The target is an archaeal winged helix-turn-helix protein: MHDYSDEELKAHMLYKLARKNRWGGKHTELINVRSALPKEQRHHAERLAKELADAGFLTWLKKTGQIHVSLQSGRRQEIVGFVEKYLGKQYW

Starting antibody Fv, numbered sequentially along each chain: VH: QVQLQQSGSEMARPGASVKLPCKASGDGFYKSIFHWVKQRHGHGPEWIGNIFPFNEEANYAEKFKNKVTLTVDRSSRTVYMHLSRLTSEDSAVYYCTRMFFSNPKTYWGQGTSLTVSS VL: DILMTQTPLSLPVSLGDQASISCRSSQNVLNFIGRNRLEWYLQRPGQSPKLLIYKASKRDSGVPDRFSGSGSGTDFTLKISRVEAEDLGIYYCFQGLQIPYTFGGGTKLEIK

Backbone model:
């Protein structure tokens, strides 16, 4: 059983948001980002998303009891660099 | 060296289901994305969907959502495409393709020829 | 859905000719970092499609330099500077920007 690091998990969360084109006002529910993680590690999703938001990579919006997130448009290069560091260069 | 092993031919009757394997060799199974492509004789290719072994997330073209299910067997490094409620329109060659996160190249299997007839 | 329209549908040539195939997408295929999510494939009879060009203009490894891709956004062209017998078959463009990913209708390169 392989446990991925917080950084690898965050990279997959950012990658999913990027390939789904969720930048700025194009929010998505946190549940859709949670599924970017392996089943056994999905319970980390909210904590990891909050850490990414605190680091300035995600917007964070609570709406009708649901958390919504998107990628910070002004941090595009840093987000791409993070994903590439942990996942390798992407077929973007 | 990257190889995708698909069965050569499959036969099925209308109404049945079939499970098409795509066995990956080499490193990087969890750093890959697998896609499936349908091609009917005399027609162009058509993207069906993909699956990420890392998290088993599958995405489908809308027209295939109620026909196709993609799964991963981690122990055998095999991706499966399940086709249900088969009709003659499902007779086609089905290609499995593989893309690594770190490599912009897409690798193609040789395809599985599915024939649905009574 | 992004529609990929290829012209011509059939392109008869003599060996040694230059060939030019057009692909137009119904939407811009540039992603958020400015890369064209556009590929060209050749399918020879009885074979799986073979990747020729990715990112609109980059040749896959082992693809001869007589193949070149150009264009951006919505209009793309594949050129073959000197057609050889092994180049005959059906060419497809493909967008990998948004689901469902889509192929063009194909262009059959064949002998006059």
């Amino acid at each position: 059983m392989h446990d991925y690091s917080d950084e690898e998990l965050k990279a997959h969360m950012l990658y999913k948001l990027a390939r789904k084109n969720r930048w700025g006002g194009k929010h998505t529910e946190l549940i859709n980002v949670r599924s970017a993680l392996p089943k056994e590690q999905r319970h980390h999703a909210e904590r990891l998303a909050k850490e990414l938001a605190d680091a300035g990579f995600l917007t964070w919006l609570k709406k009708t009891g649901q958390i919504h997130v998107s990628l910070q448009s002004g941090r595009r290069q840093e987000i791409v660099g993070f994903v590439e560091k942990y996942l390798g260069k992407q077929y973007w | 060296q990257v190889q995708l092993q698909q069965s050569g031919s499959e036969m099925a009757r209308p109404g049945a289901s079939v499970k098409l394997p795509c066995k990956a060799s080499g490193d990087g199974f969890y750093k890959s994305i697998f896609h499936w492509v349908k091609q009917r004789h005399g027609h162009g290719p058509e993207w069906i969907g993909n699956i990420f072994p890392f998290n088993e997330e599958a995405n489908y073209a809308e027209k295939f959502k109620n026909k196709v299910t993609l799964t991963v067997d981690r122990s055998s490094r095999t991706v499966y495409m399940h086709l249900s409620r088969l009709t003659s329109e499902d007779s086609a060659v089905y290609y499995c393709t593989r893309m690594f996160f770190s490599n912009p190249k897409t690798y193609w299997g040789q395809g599985t020829s599915l024939t649905v007839s009574s | 859905d992004i529609l990929m329209t290829q012209t011509p549908l059939s392109l008869p040539v003599s060996l040694g000719d230059q060939a030019s195939i057009s692909c137009r997408s119904s939407q811009n295929v540039l992603n958020f970092i400015g890369r064209n999510r556009l590929e060209w494939y050749l399918q020879r009879p009885g074979q799986s499609p073979k990747l020729l060009i990715y990112k609109a203009s980059k040749r896959d490894s082992g693809v001869p330099d007589r193949f070149s891709g150009s264009g951006s956004g919505t209009d793309f062209t594949l050129k073959i500077s000197r057609v050889e017998a092994e180049d005959l078959g059906i060419y497809y463009c493909f967008q990998g920007l948004q689901i469902p990913y889509t192929f063009g209708g194909g262009t059959k390169l064949e002998i006059k």

All structures and outcomes here are model predictions rather than experimental results.

## Variant 1

Problem: VH Phe52 rests against target Arg19, while VL Arg37 grazes target Tyr91 and Trp92. Is VH p.Phe52Tyr + VL p.Arg37Met predicted to make a better binder?

Solution: No, it is predicted comparable, and the starting design remains the current lead. The tyrosine packs against and hydrogen-bonds to target His12, but VH Phe101 loses its contact there, suggesting an even trade. The methionine stays peripheral.

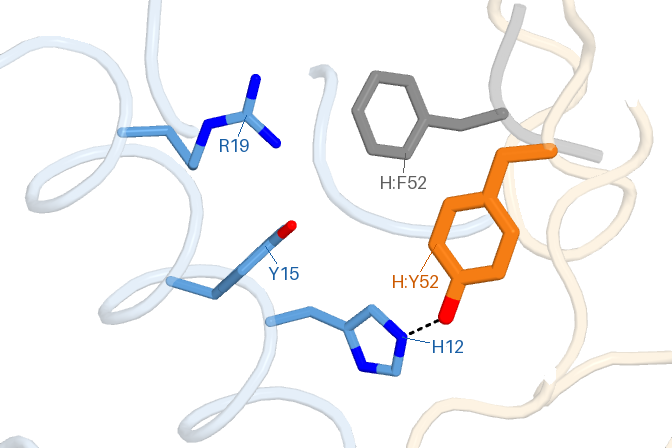
VH p.Phe52Tyr, old side chain gray and new orange, with target His12, Tyr15 and Arg19 in blue. Each close-up shows one of several predicted models, with close polar atoms joined by dashes; only those that persist from model to model count as bonds in the text.

## Variant 2

Problem: VH Glu57 forms salt bridges with target Lys16 and Arg19; VL Arg35 touches target Trp92 and hydrogen-bonds to the Gln90 backbone. Which way does VH p.Glu57Gln + VL p.Arg35Asn move binding?

Solution: Predicted binding stays level. The glutamine touches target Ser35, and the asparagine takes over VL Asn31's hydrogen bond to the target's Trp92 backbone. The salt bridges appear dispensable here.

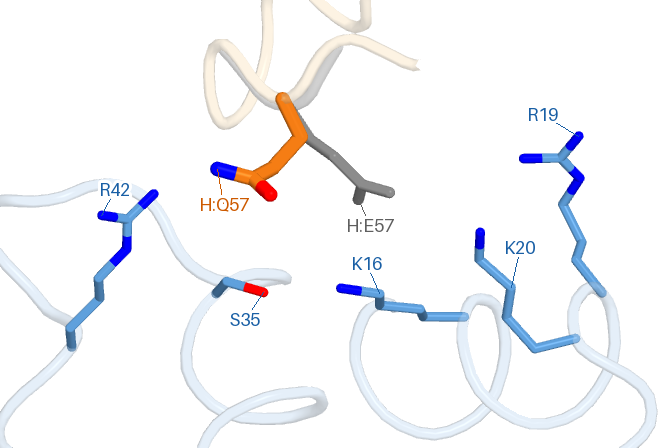
VH p.Glu57Gln with target Lys16, Arg19 and Ser35.

## Variant 3

Problem: VH Phe54 nestles among target Tyr4, His12 and Pro38; VL Arg37 skims target Tyr91 and Trp92. Should VH p.Phe54Trp + VL p.Arg37Phe increase affinity?

Solution: No, a large decrease is expected, and the complex cannot be modelled reliably. Tryptophan may be too bulky, though either edit could be responsible.

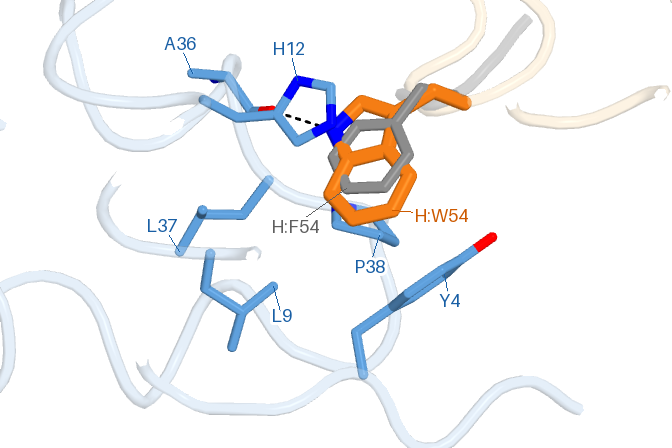
VH p.Phe54Trp with target Tyr4, His12 and Pro38.

## Variant 4

Problem: VH Ser102 brushes target Leu87 and Gly88; VL Phe32 lies against target Ala18, Trp23, Arg76, Val80 and Trp92. Could VH p.Ser102Ala + VL p.Phe32Arg boost binding?

Solution: No, modelled binding holds steady. The alanine makes little contact. The arginine still touches target Trp23, keeps a backbone hydrogen bond to target Arg76 and adds a bond to target Asn21. Its flat, polar tip may partly replace the ring.

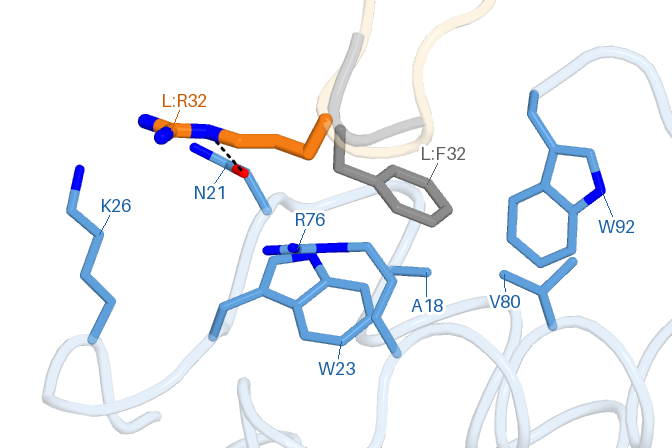
VL p.Phe32Arg with target Asn21, Trp23 and Arg76.

## Variant 5

Problem: VH Phe52 contacts target Arg19, and VL Asn31 hydrogen-bonds to the target's Trp92 backbone. Is VH p.Phe52Tyr + VL p.Asn31Phe predicted to bind better?

Solution: No, it is predicted far worse, with no dependable placement. Variant 1 tolerates the same tyrosine, so suspicion falls on VL Phe31, whose ring adds bulk and cannot form that hydrogen bond.

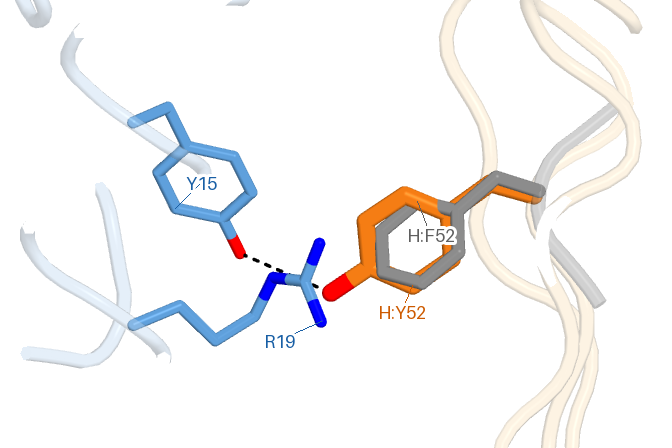
VH p.Phe52Tyr with target Tyr15 and Arg19.

## Variant 6

Problem: VH Phe54 meets target Tyr4, His12 and Pro38; VH Asn59 just reaches target Arg19 and Lys20. In which direction does VH p.Phe54Ile + VH p.Asn59Gln shift binding?

Solution: Predicted binding falls steeply, leaving the geometry uncertain. Branched isoleucine may fit poorly where a flat ring sits, but its effect is not isolated.

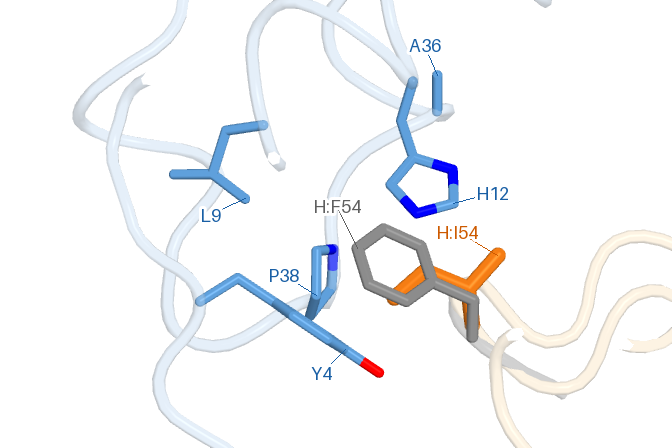
VH p.Phe54Ile with target Tyr4, His12 and Pro38.

## Variant 7

Problem: Neither VH Asn103 nor VH Pro104 consistently touches the target. Is VH p.Asn103Ile + VH p.Pro104Met expected to raise affinity?

Solution: No, little change is expected. The isoleucine finds no steady partner. The methionine reaches target Tyr91, a gain perhaps offset by VH Phe101 losing target His12.

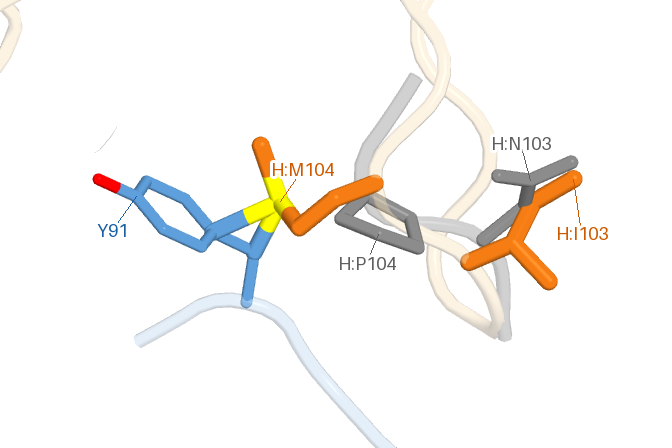
VH p.Asn103Ile + VH p.Pro104Met with target Tyr91.

## Variant 8

Problem: VH Asn55 hydrogen-bonds to the target backbone at Ser35 and Ala36. VH Ile33 grazes target Tyr15, and framework VL Tyr54 has no steady contact. Could VH p.Ile33Met + VH p.Asn55Leu + VL p.Tyr54Val strengthen binding?

Solution: No, predicted binding weakens greatly, and no trustworthy complex emerges. Leucine may crowd the target backbone, although the other edits could contribute.

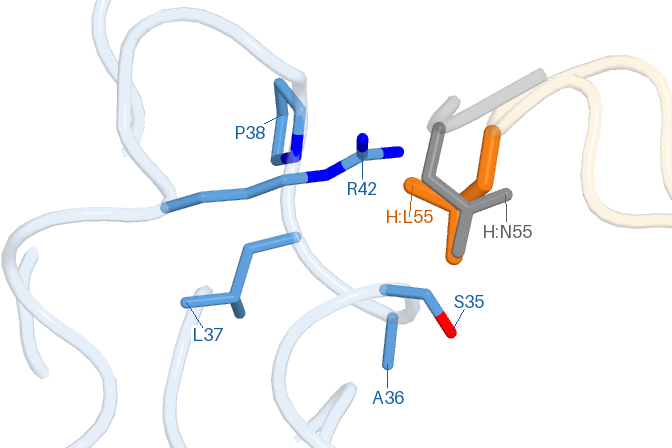
VH p.Asn55Leu with target Ser35, Ala36 and Leu37.

## Variant 9

Problem: VH Phe101 leans on target His12 and Tyr15; VL Phe32 occupies the patch around target Trp23, Val80 and Trp92. Is VH p.Phe101Asp + VL p.Phe32Ile predicted to be the better binder?

Solution: No, it is predicted much worse and cannot be placed confidently. Losing both rings plausibly strips away packing, and aspartate is costly to bury.

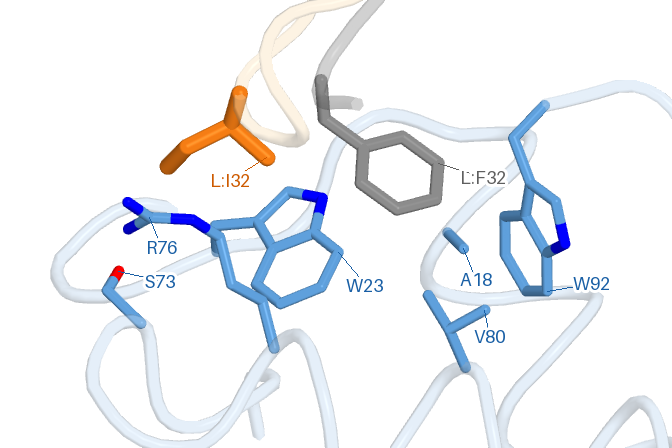
VL p.Phe32Ile with target Trp23, Val80 and Trp92.

## Variant 10

Problem: VH Phe54 sits by target Tyr4, His12 and Pro38, and VL Phe32 by target Trp23 and Trp92. Where does VH p.Phe54Glu + VL p.Phe32Leu take binding?

Solution: Sharply downward in the prediction, with no reliable structure. Glutamate brings charge to a largely nonpolar site and leucine lacks a flat face; either may matter.

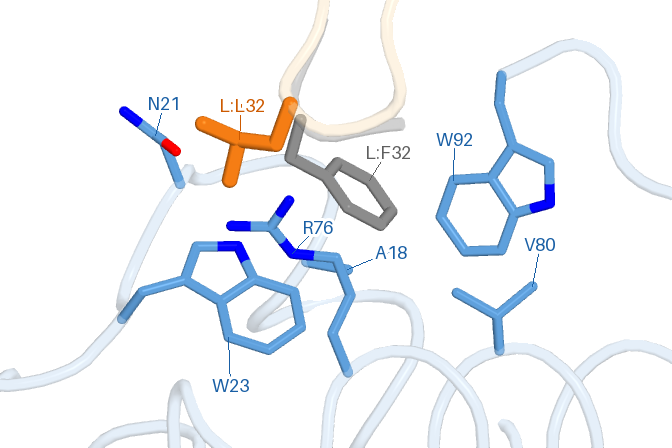
VL p.Phe32Leu overlaid on the earlier design's pose, with target Trp23, Val80 and Trp92.

## Variant 11

Problem: VH Glu57 pairs with target Lys16 and Arg19; VL Phe32 presses against target Trp23, Val80 and Trp92. Should VH p.Glu57Asp + VL p.Phe32Val increase affinity?

Solution: No, a large decrease is expected, and the binding mode is unresolved. Aspartate preserves the charge, so the likelier cause is valine underfilling the ring's space.

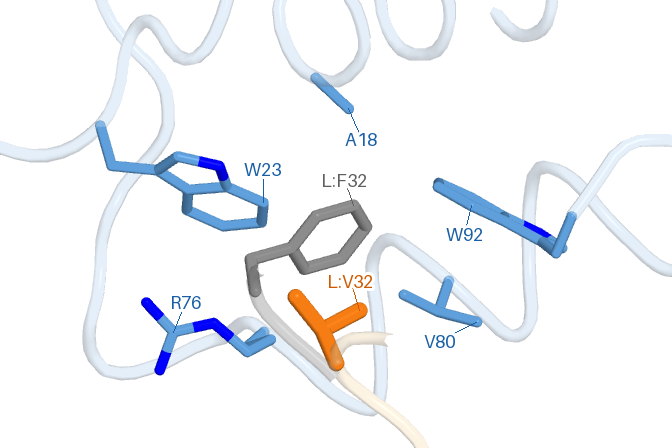
VL p.Phe32Val with target Trp23, Val80 and Trp92.

## Variant 12

Problem: VH Asn55 bonds to the target backbone at Ser35 and Ala36. VH Ser102 skims target Leu87 and Gly88, as VL Arg37 does target Tyr91 and Trp92. Could VH p.Asn55Ser + VH p.Ser102Asn + VL p.Arg37Met boost binding?

Solution: Yes, predicted binding improves, and this becomes the current lead. VH Ser55 gives up those bonds but keeps packing against target Ala36 and Leu37, its backbone still bonded to target Arg42. VH Asn102 settles against target Gly88, while the methionine remains marginal. New hydrogen bonds join VH Glu57 to target Ser35 and VL Lys55 to the target's Trp92 backbone. The smaller serine may make room for neighbours, but no edit earns sole credit.

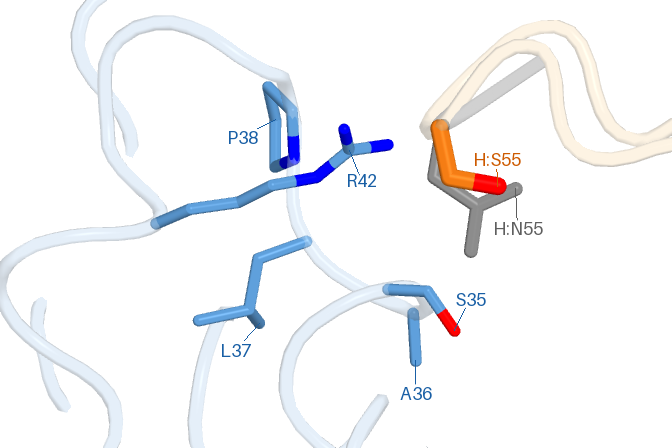
VH p.Asn55Ser with target Ser35, Ala36, Leu37 and Arg42.

## Variant 13

Problem: VH Tyr30 brushes target Tyr4, VH Glu57 engages target Lys16 and Ser35, and VL Tyr54 lacks a steady partner. Is VH p.Tyr30His + VH p.Glu57Asp + VL p.Tyr54Ile predicted to beat the current lead?

Solution: No, it is predicted comparable. The histidine packs against target Tyr4, perhaps compensating as the aspartate keeps target Lys16 but loses Ser35. Tolerance of aspartate further implicates the valine in variant 11.

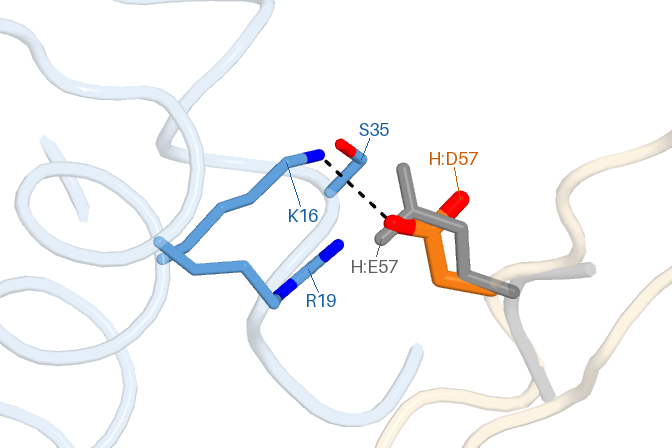
VH p.Glu57Asp with target Lys16, Arg19 and Ser35.

## Variant 14

Problem: In the current lead, VH Ser55 touches target Ala36 and Leu37, VH Pro104 target Tyr91, and VL Ile33 target Trp92. Which way does VH p.Ser55Leu + VH p.Pro104Asn + VL p.Ile33Pro move binding?

Solution: Predicted binding drops a long way, with no convincing arrangement. Leucine may again cause crowding, or the new proline may distort its loop.

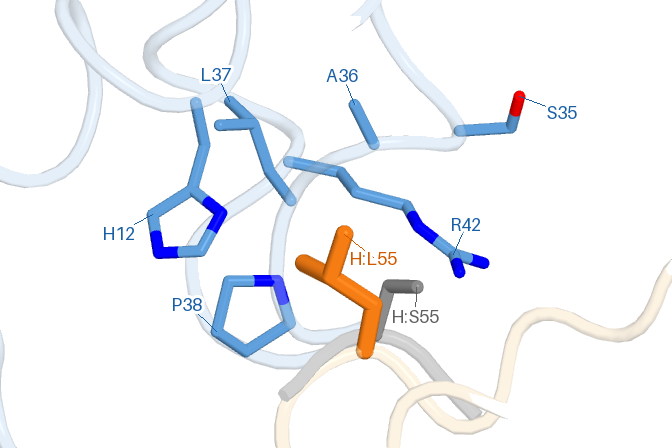
VH p.Ser55Leu overlaid on the earlier design's pose, with target Ala36, Leu37 and Arg42.

## Variant 15

Problem: VL Arg35 now lies against target Trp92 and bonds to its backbone; VL Gly96 makes no lasting contact. Is VL p.Arg35His + VL p.Gly96Asp expected to raise affinity?

Solution: Yes, an increase is expected, and both edits join the current lead. The histidine keeps the hydrogen bond. Target Arg19 loses contact with VH Phe52 but bonds to VL Tyr101 and the backbone of VL Asp96. Better polar partners for this arginine may explain the gain, although no salt bridge to the aspartate appears.

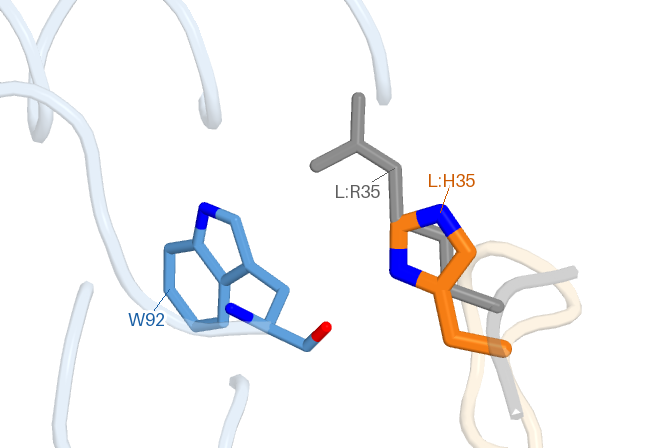
VL p.Arg35His with target Trp92.

## Variant 16

Problem: VH Tyr30 grazes target Tyr4, and VL Lys55 rests on target Tyr91. Could VH p.Tyr30Ser + VL p.Lys55Val strengthen binding?

Solution: Yes, modelled binding improves, making this the current lead. Both new residues hardly reach the target, so their own contacts do not explain it. Elsewhere, the VH Phe101 backbone bonds to target Gln90, and VL His35 to the target's Tyr91 backbone, while VH Met99 loses that tyrosine. Trimming bulk may let the target's tail settle differently.

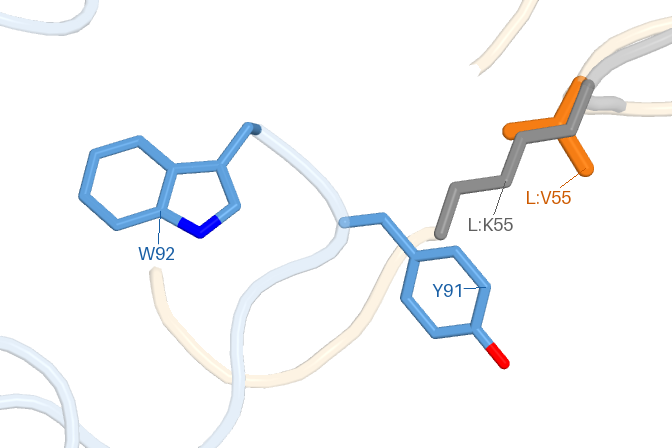
VL p.Lys55Val with target Tyr91 and Trp92.

## Variant 17

Problem: VH Ser55 sits against target Ala36 and Leu37, its backbone bonded to target Arg42; VH Glu56 has no stable contact. Is VH p.Ser55Arg + VH p.Glu56Ser predicted to bind better?

Solution: No, it is predicted far worse, without a credible placement. Arginine may be too large here, and adding positive charge while removing an acid could be unfavorable near target Arg42.

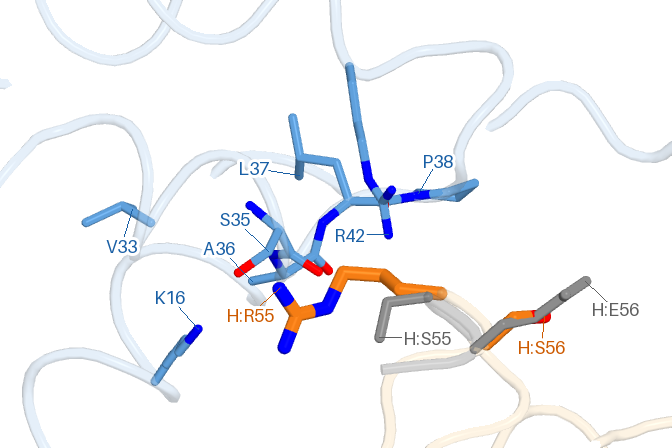
VH p.Ser55Arg + VH p.Glu56Ser overlaid on the earlier design's pose, with target Ala36, Leu37 and Arg42.

## What the predictions favor

Variant 16 is the overall best, predicted to bind far better than the start: VH: QVQLQQSGSEMARPGASVKLPCKASGDGFSKSIFHWVKQRHGHGPEWIGNIFPFSEEANYAEKFKNKVTLTVDRSSRTVYMHLSRLTSEDSAVYYCTRMFFNNPKTYWGQGTSLTVSS VL: DILMTQTPLSLPVSLGDQASISCRSSQNVLNFIGHNMLEWYLQRPGQSPKLLIYVASKRDSGVPDRFSGSGSGTDFTLKISRVEAEDLGIYYCFQDLQIPYTFGGGTKLEIK

It carries VH p.Tyr30Ser + VH p.Asn55Ser + VH p.Ser102Asn + VL p.Arg35His + VL p.Arg37Met + VL p.Lys55Val + VL p.Gly96Asp.

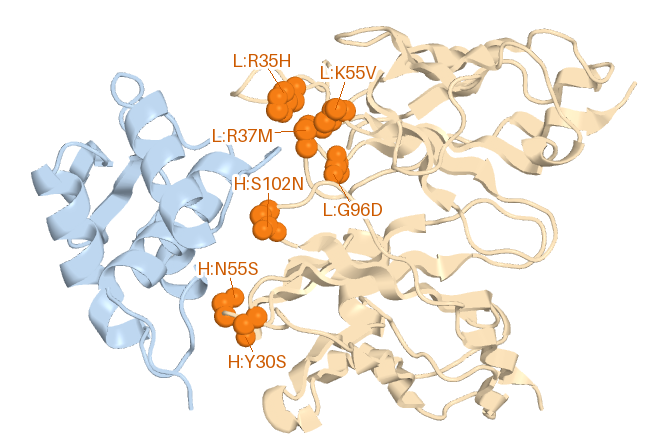
The final complex, target pale blue and binder pale orange, with side chains that differ from the start as orange spheres.

The predictions favor an interface carried by aromatic rings: VH Phe54 against target Tyr4, Leu9, His12 and Pro38; VH Phe101 against target His12 and Tyr15; and VL Phe32 among target Ala18, Trp23, Arg76, Val80 and Trp92. Around these, they favor a small polar residue at VH 55, hydrogen-bond partners for target Arg19 at VL 96 and 101, and a residue at VL 35 that bonds to the backbone of the target's tail. VH 57 accepts glutamate, aspartate or glutamine.

Because edits always come in groups, the cautions are inferences. The predictions argue against replacing VH Phe54, putting an acid at VH 101, placing leucine or arginine at VH 55, or adding a bulky ring at VL 31. At VL 32, arginine is tolerated while every variant with isoleucine, leucine or valine fares badly, suggesting that reach and a flat face matter more there than hydrophobicity alone.